Engineering a nanobody against a CheY-like receiver domain, one mutant at a time

The target is CheY, or a CheY-like receiver domain, from a member of the Hymenobacteraceae. In bacterial signaling, receiver domains of this family act as switches that are turned on by phosphorylation of a conserved aspartate.

The target sequence is: MKTFIIDDDPISLFLTEQTLRVEGFSEDICCFMEAEAALNHITSDIRNNPPDVFFLDVNMPYMNGWEFLDALRPYAGQLTECRIYILTSSLDISDHEKVKEYPFVHRLFHKPISNEDVQVILSEKRSEAN

The binder is a nanobody, a single antibody domain that reaches its target mainly through three loops, CDR1, CDR2 and CDR3. Residues are numbered sequentially along each chain, so these are not standard antibody numbers.

The starting nanobody is: QVQLQESGGGLVQPGGSLRLSCAASGSTSNIVLMGWYRQDPGKGRELVALIARDGSTYYAGSVKGRFTISRDNAKNTVYLEMSSLKPEDTAVYYCNARLLGPDSRVDHFWGQGTQVTVSS

The site centers on one target helix, whose exposed face includes Pro10, Ile11, Phe14, Leu15, Glu17 and Gln18. Asp9 lies just before it. Alongside run the strand residues Cys30, Cys31 and Phe32, followed by Met33 and Glu34 in a loop. Most of this surface is greasy, with acidic residues around it. Both the structures and the binding outcomes described here were computed from models of the complex, and none was measured in a laboratory.

Each mutant was compared with the baseline, meaning the best design up to that point. The starting nanobody was the first baseline.

The first mutant carried Ser56 to Arg, in CDR2. Ser56 made only slight contact with the target's Ile11. With this replacement included, the binder was predicted to track the baseline closely, so the baseline stayed as it was. Arg56 formed a salt bridge with the target's Asp9, a natural pairing of opposite charges. The model also lost some packing on Ile11 by the binder's Leu33 and Tyr58, which may have offset the gain.

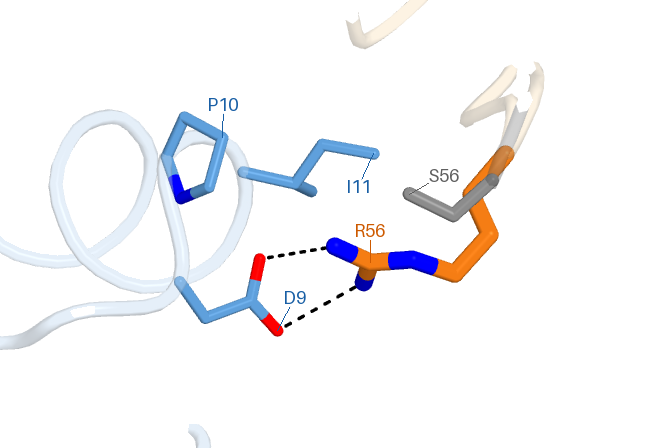
Ser56 to Arg in close-up, with the old side chain in gray, the new one in orange and the target's Asp9, Pro10 and Ile11 in blue. Only one of the repeated predictions is pictured each time, with dashes for its possible hydrogen bonds; the description keeps to bonds found in a majority of the models.

Tyr58 to Met was tried on the same baseline. Tyr58, also in CDR2, lay against the target's Ile11 and Leu15. The Tyr58 to Met variant's predicted binding underperformed the baseline, and the replacement was not kept. Met58 still covered both Ile11 and Leu15, so the contacts at this position do not explain the drop. Elsewhere, the binder's Ser104 lost its packing on Phe32, which may have contributed.

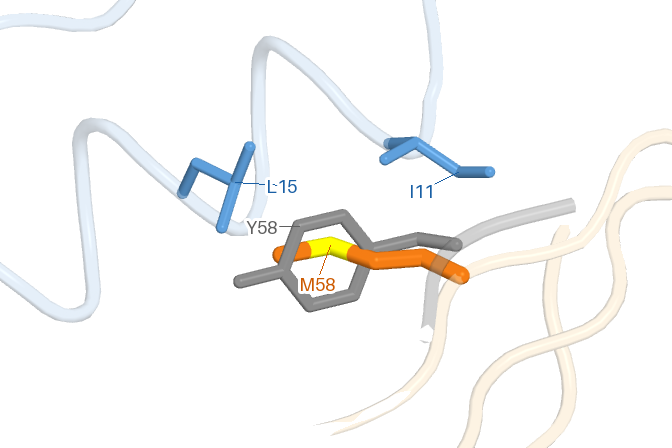
Tyr58 to Met in close-up, with the target's Ile11 and Leu15.

The same tyrosine, with the same two neighbors, was then replaced in Tyr58 to Arg. When this replacement was introduced, the complex with the target was predicted to be weaker, and the baseline did not change. Arg58 reached Ile11 and Leu15 too. A likely reason is that both are nonpolar and offer a charged side chain no partner.

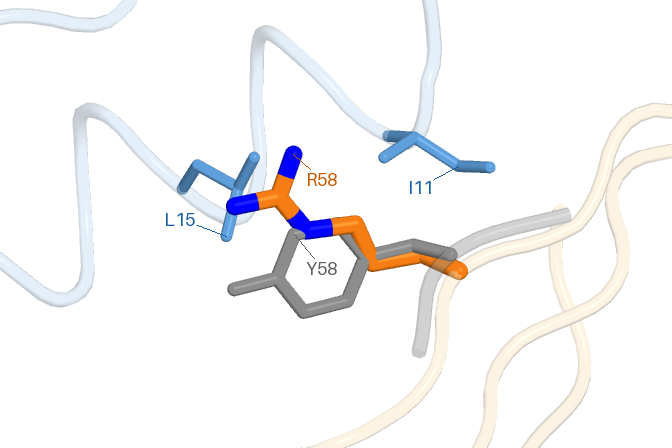
Tyr58 to Arg in close-up, with the target's Ile11 and Leu15.

Ala52 to Val tested a small CDR2 residue that rested against the target's Ile11. With Val52 in place, the binder was predicted to underperform the baseline by a large margin, and Ala52 was retained. The model no longer settled on a reliable placement for the binder, so no new contacts can be read from it. Valine is bulkier than alanine, and there may be no room for the extra size.

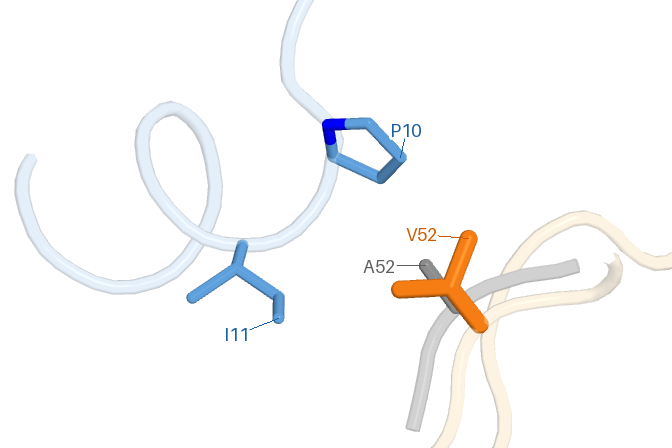
Ala52 to Val in close-up, with the target's Pro10 and Ile11.

Three replacements came together in the following mutant: Ser56 to Arg again, plus Ser104 to Gly and His108 to Glu in CDR3. In the baseline, Ser56 touched Ile11 lightly, Ser104 packed against Cys31 and Phe32, and His108 lay on Phe14. The triple variant's predicted binding outperformed the baseline, and all three replacements were carried forward. Arg56 again paired with Asp9, Gly104 kept only light contact with the strand and nearby residues, and Glu108 had no steady contact with the target. Arg56 alone had made little difference, so the gain probably needed at least one of the CDR3 changes, but nothing here shows which.

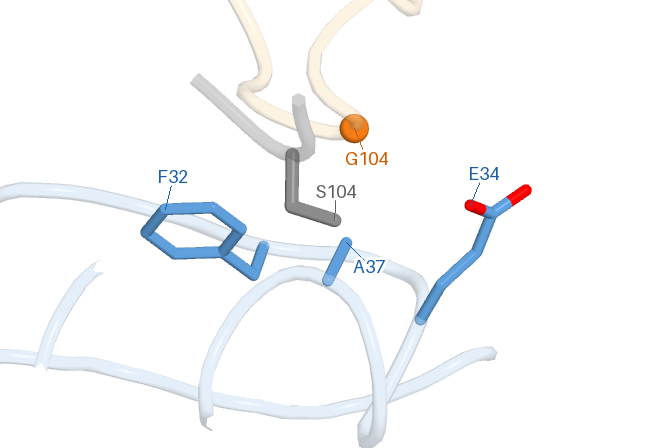
Ser104 to Gly in close-up, with the old binder laid onto the new pose and the target's Phe32, Glu34 and Ala37 drawn.

On this new baseline, Leu100 to Phe changed a CDR3 residue that only grazed the target's Met33 and Glu34. When Phe100 was introduced, the complex was predicted to be weaker, and Leu100 stayed. The phenylalanine actually made fuller contact with both residues. More contact did not mean better predicted binding, and the larger ring may have carried a cost that the contacts do not show.

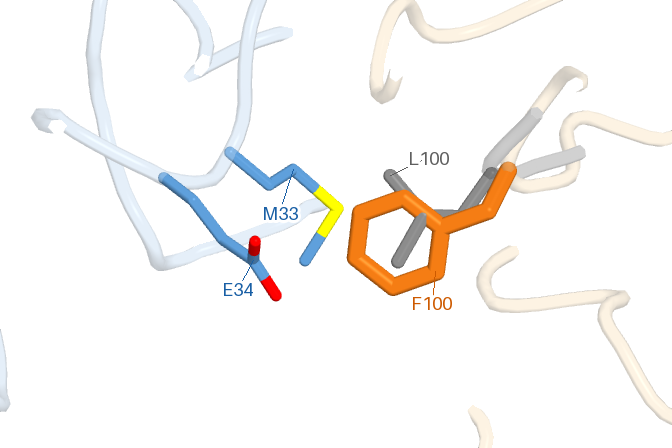
Leu100 to Phe in close-up, with the target's Met33 and Glu34.

Arg105 to Trp came next, also in CDR3. Arg105 packed along the target's Cys30 and Phe32. With Trp105 included, the binder was predicted to underperform the baseline, so the arginine remained. Trp105 held those two contacts and added His41. The wider reach brought no predicted benefit, perhaps because the positive charge was gone.

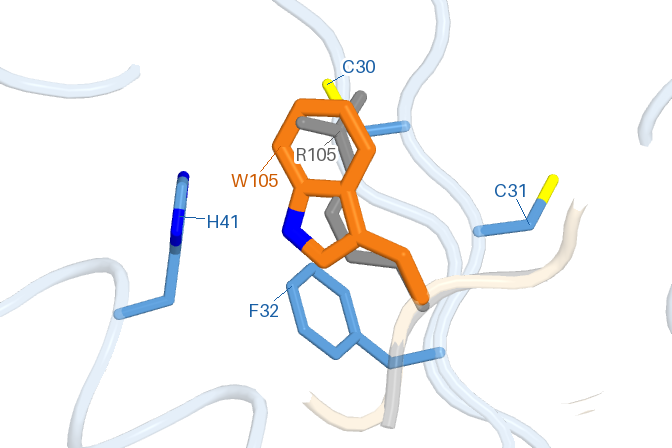
Arg105 to Trp in close-up, with the target's Cys30, Cys31, Phe32 and His41.

Arg105 to Lys addressed the same residue and the same contacts with Cys30 and Phe32. The Lys105 variant's predicted binding paralleled the baseline, which was left unchanged. Lys105 packed on the same two residues. Lysine is also long, flexible and positively charged, which probably makes it a fair stand-in here.

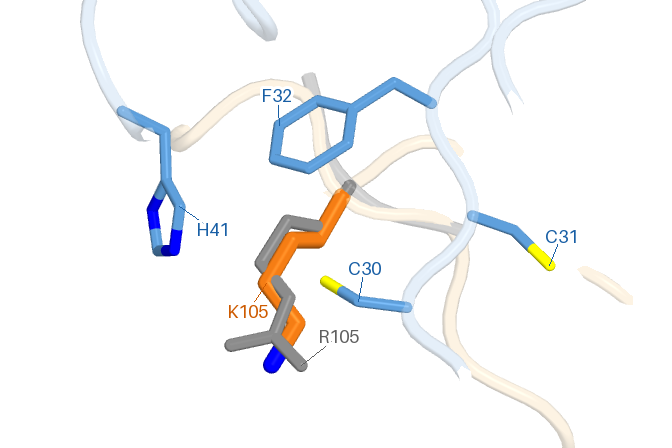
Arg105 to Lys in close-up, with the target's Cys30, Cys31, Phe32 and His41.

Tyr58 to Met was then repeated, now in a binder that already had Arg56, Gly104 and Glu108. In this baseline Tyr58 packed on Leu15. When Met58 was introduced, the complex was predicted to be tighter, and the replacement was carried forward. Met58 kept the contact with Leu15, while the neighboring Arg56 now also packed on Ile11. The same replacement had scored poorly in the starting nanobody, so its effect appears to depend on the surrounding residues. One possibility is that flexible methionine accommodates Arg56 better than tyrosine does.

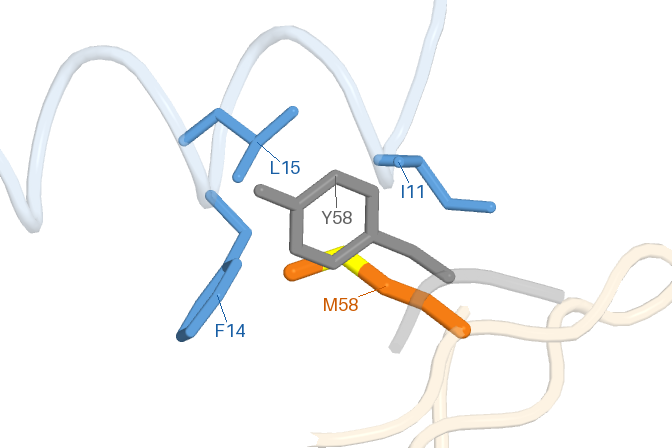
Tyr58 to Met in the updated binder, with the target's Ile11, Phe14 and Leu15.

Arg56 to Met altered the residue that bridged to Asp9 and packed on Ile11. With Met56 included, the binder was predicted to fall far behind the baseline, and Arg56 was kept. Met56 still packed on Ile11 but, having no charge, could not pair with Asp9. The lost salt bridge is the likely reason.

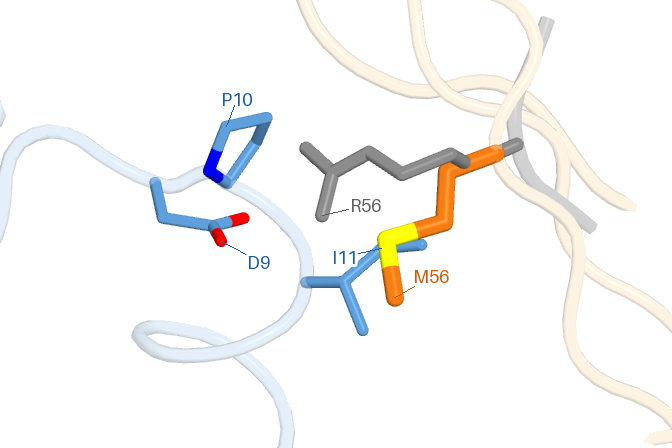
Arg56 to Met in close-up, with the target's Asp9, Pro10 and Ile11.

Position 105 was visited again with Arg105 to Tyr. In the current baseline Arg105 packed on Phe32. The Tyr105 variant's predicted binding underperformed the baseline, and the replacement was dropped. Tyr105 packed on Cys30, Phe32 and His41 and formed a hydrogen bond with His41. As with tryptophan, an uncharged aromatic residue gained contacts without a predicted gain in binding, which again suggests that the positive charge matters.

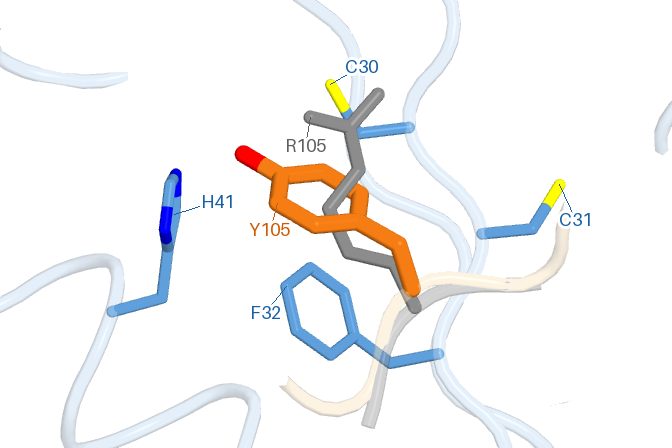
Arg105 to Tyr in close-up, with the target's Cys30, Cys31, Phe32 and His41.

Another mutant combined Leu33 to Ile in CDR1 with Arg98 to Lys and Arg105 to Asn in CDR3. Leu33 packed on Pro10 and Phe14, Arg98 lay on Phe14 and bridged to Glu17, and Arg105 packed on Phe32. When the three were introduced together, the complex was predicted to be much weaker, and none was kept. The binder's placement became too uncertain to assign new contacts. Asn105 gave up a positive charge, but the three effects cannot be separated.

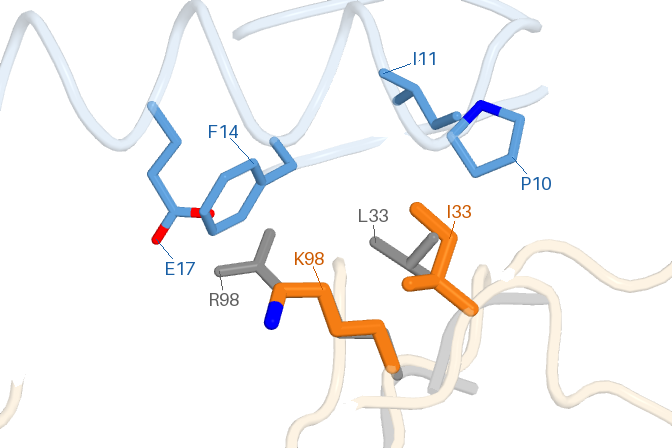
Leu33 to Ile and Arg98 to Lys, with the variant laid onto the earlier design's pose and the target's Pro10, Ile11, Phe14 and Glu17 drawn.

Leu50 to Phe was a single change in CDR2, where Leu50 packed on the target's Phe14. With Phe50 included, the binder was predicted to outbind the baseline, and the replacement was carried forward. Phe50 packed on Phe14 as well, and the binder's Tyr37 now packed on Phe14 and Gln18 and hydrogen-bonded to Gln18. A flat aromatic side chain probably suits the target's own aromatic ring.

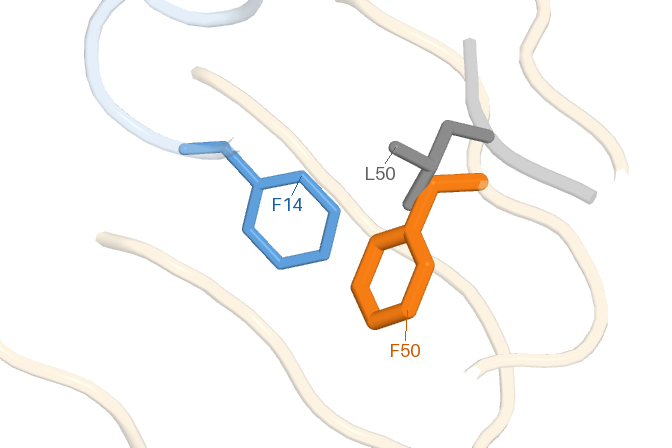
Leu50 to Phe in close-up, with the target's Phe14.

The next combination was Phe50 to Leu, Arg53 to Phe and Val106 to Ile. Phe50 packed on Phe14, Arg53 had no steady contact, and Val106 packed on Leu13, Cys31 and Met33 while its backbone hydrogen-bonded to that of Cys31. This triple variant's predicted binding underperformed the baseline, which was unchanged. Phe53 gained packing on Pro10 and Ile106 preserved the contacts of Val106, but Tyr37 lost Gln18. Undoing the Phe50 change is a plausible contributor, though the other two were not tested alone.

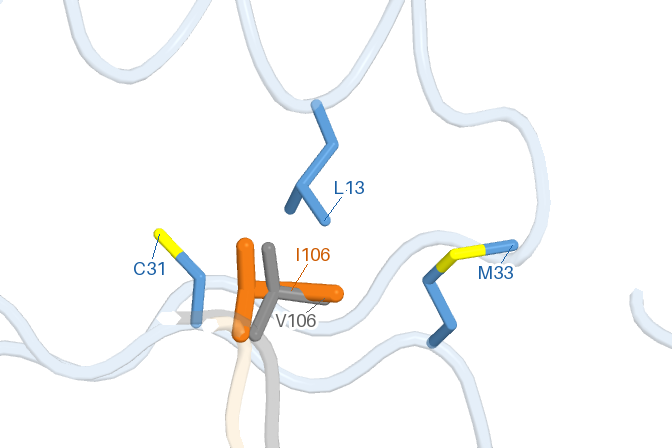
Val106 to Ile in close-up, with the target's Leu13, Cys31 and Met33.

Met34 to Val changed a CDR1 residue with no steady target contact. When Val34 was introduced, the complex was predicted to be weaker, and Met34 stayed. Val34 did not touch the target either, but Met58 lost its packing on Ile11 and Phe14. The effect was therefore probably indirect, through the shape of the binder itself.

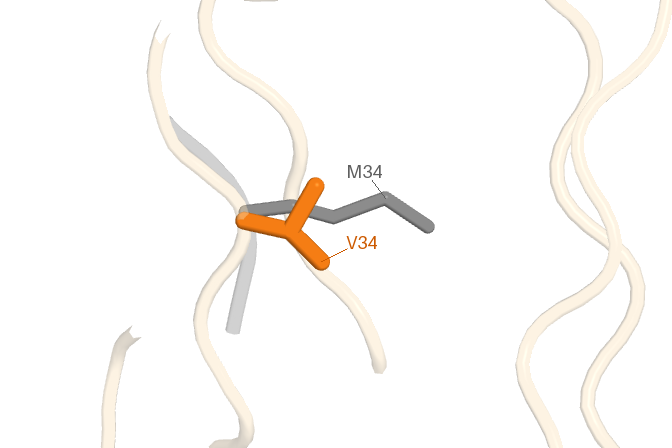
Met34 to Val in close-up, where no target residue is close enough to be drawn.

Val32 to Thr, Leu100 to Phe and Arg105 to Lys were combined in a further mutant. Val32 packed on Pro10 and Met33, Leu100 on Met33, and Arg105 on Cys30 and Phe32. With all three included, the binder was predicted to underperform the baseline badly, and none was adopted. The replaced residues largely kept their contacts, and Phe100 added Glu34, but Gly104 lost its backbone hydrogen bond with Met33. Phe100 had looked unfavorable alone and Lys105 neutral, both in an earlier baseline; the share due to Thr32 is unknown.

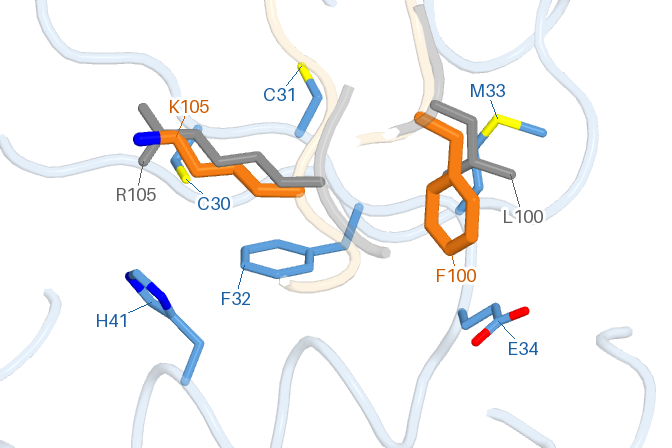
Arg105 to Lys and Leu100 to Phe in close-up, with the target's Cys30, Cys31, Phe32, Met33, Glu34 and His41.

Leu33 to Ser, Phe50 to Tyr and Arg56 to Lys also arrived together. Leu33 and Phe50 both packed on Phe14, and Arg56 bridged to Asp9 while packing on Ile11. The variant's predicted binding fell far below the baseline, which stayed in place. No dependable arrangement emerged from the model. Placing small, polar Ser33 at a greasy contact is a plausible weakness, but the three changes cannot be untangled.

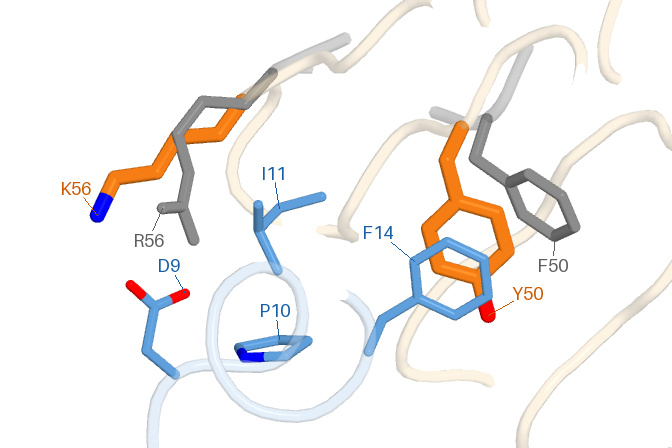
Arg56 to Lys and Phe50 to Tyr in close-up, with the target's Asp9, Pro10, Ile11 and Phe14.

Phe50 to Leu, Gly104 to Leu and Val106 to Ile formed another triple mutant. Phe50 packed on Phe14, Gly104 made a backbone hydrogen bond with Met33, and Val106 had its strand contacts. When these were introduced, the complex was predicted to be much weaker, and the baseline held. Leu104 packed on Ala37 but the hydrogen bond with Met33 was gone, and Tyr37 again lost Gln18. Ile106 kept its contacts, so the trouble may lie more with the other two positions, though this mutant cannot prove it.

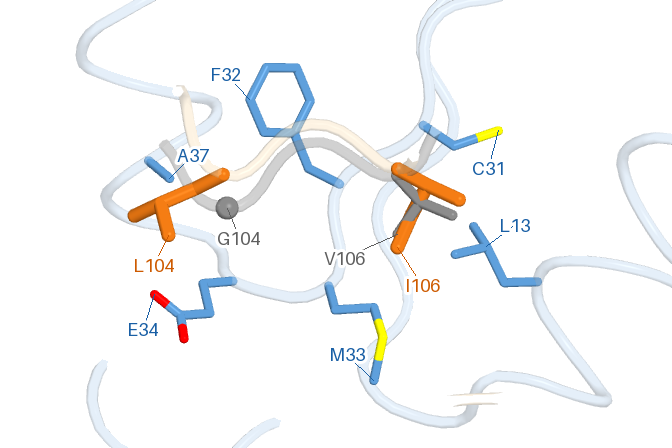
Val106 to Ile and Gly104 to Leu in close-up, with the target's Leu13, Cys31, Phe32, Met33, Glu34 and Ala37.

The best design overall was therefore the one carrying Phe50, Arg56, Met58, Gly104 and Glu108, predicted to bind far better than the starting nanobody.

The final sequence is: QVQLQESGGGLVQPGGSLRLSCAASGSTSNIVLMGWYRQDPGKGRELVAFIARDGRTMYAGSVKGRFTISRDNAKNTVYLEMSSLKPEDTAVYYCNARLLGPDGRVDEFWGQGTQVTVSS

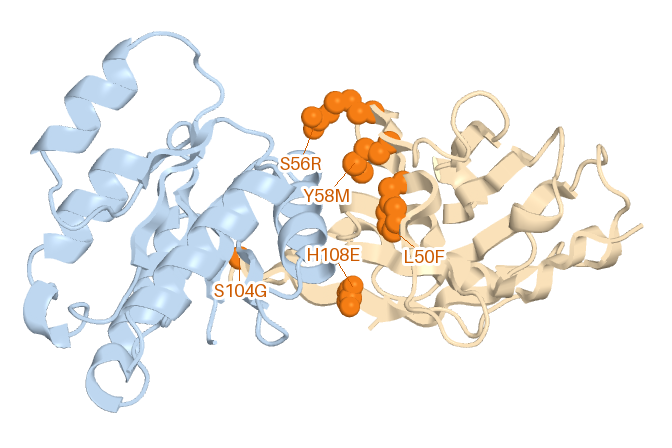
The whole final complex, with the target in pale blue, the binder in pale orange and the side chains that differ from the start as orange spheres.

What the predictions favor is a binder that covers the target's greasy helix and pairs with the charges around it. Phe14 is the hub, contacted by the binder's Leu33, Tyr37, Leu47, Phe50, Met58 and Arg98. Position 50 favors phenylalanine over leucine; tyrosine was tried only within a failed combination. Position 52, facing Ile11, favors a small residue such as alanine. Position 58 favors methionine once the other changes are present, but tyrosine did better in the starting nanobody, and arginine looked poor there.

Charge matters at the edges. Position 56 favors arginine, which can reach both Asp9 and Ile11; losing its charge was costly once the later changes were in place. Arg98 pairs with Glu17 and is best left alone, since its only replacement came in a failed group. Position 105 favors a long, positive side chain, with arginine and lysine about equal and aromatics worse. Glu108 belongs to the best design, yet it lies near the like-charged Glu17, so its own value remains uncertain.

Along the strand and the loop after it, the predictions favor leucine over phenylalanine at 100. Glycine at 104 allows a backbone hydrogen bond with Met33, and Val106 already fits well. The main things to avoid are extra bulk at 52 or 100, loss of positive charge at 56 or 105, and the assumption that more contact means better binding. Even a residue that never touches the target, such as Met34, can matter.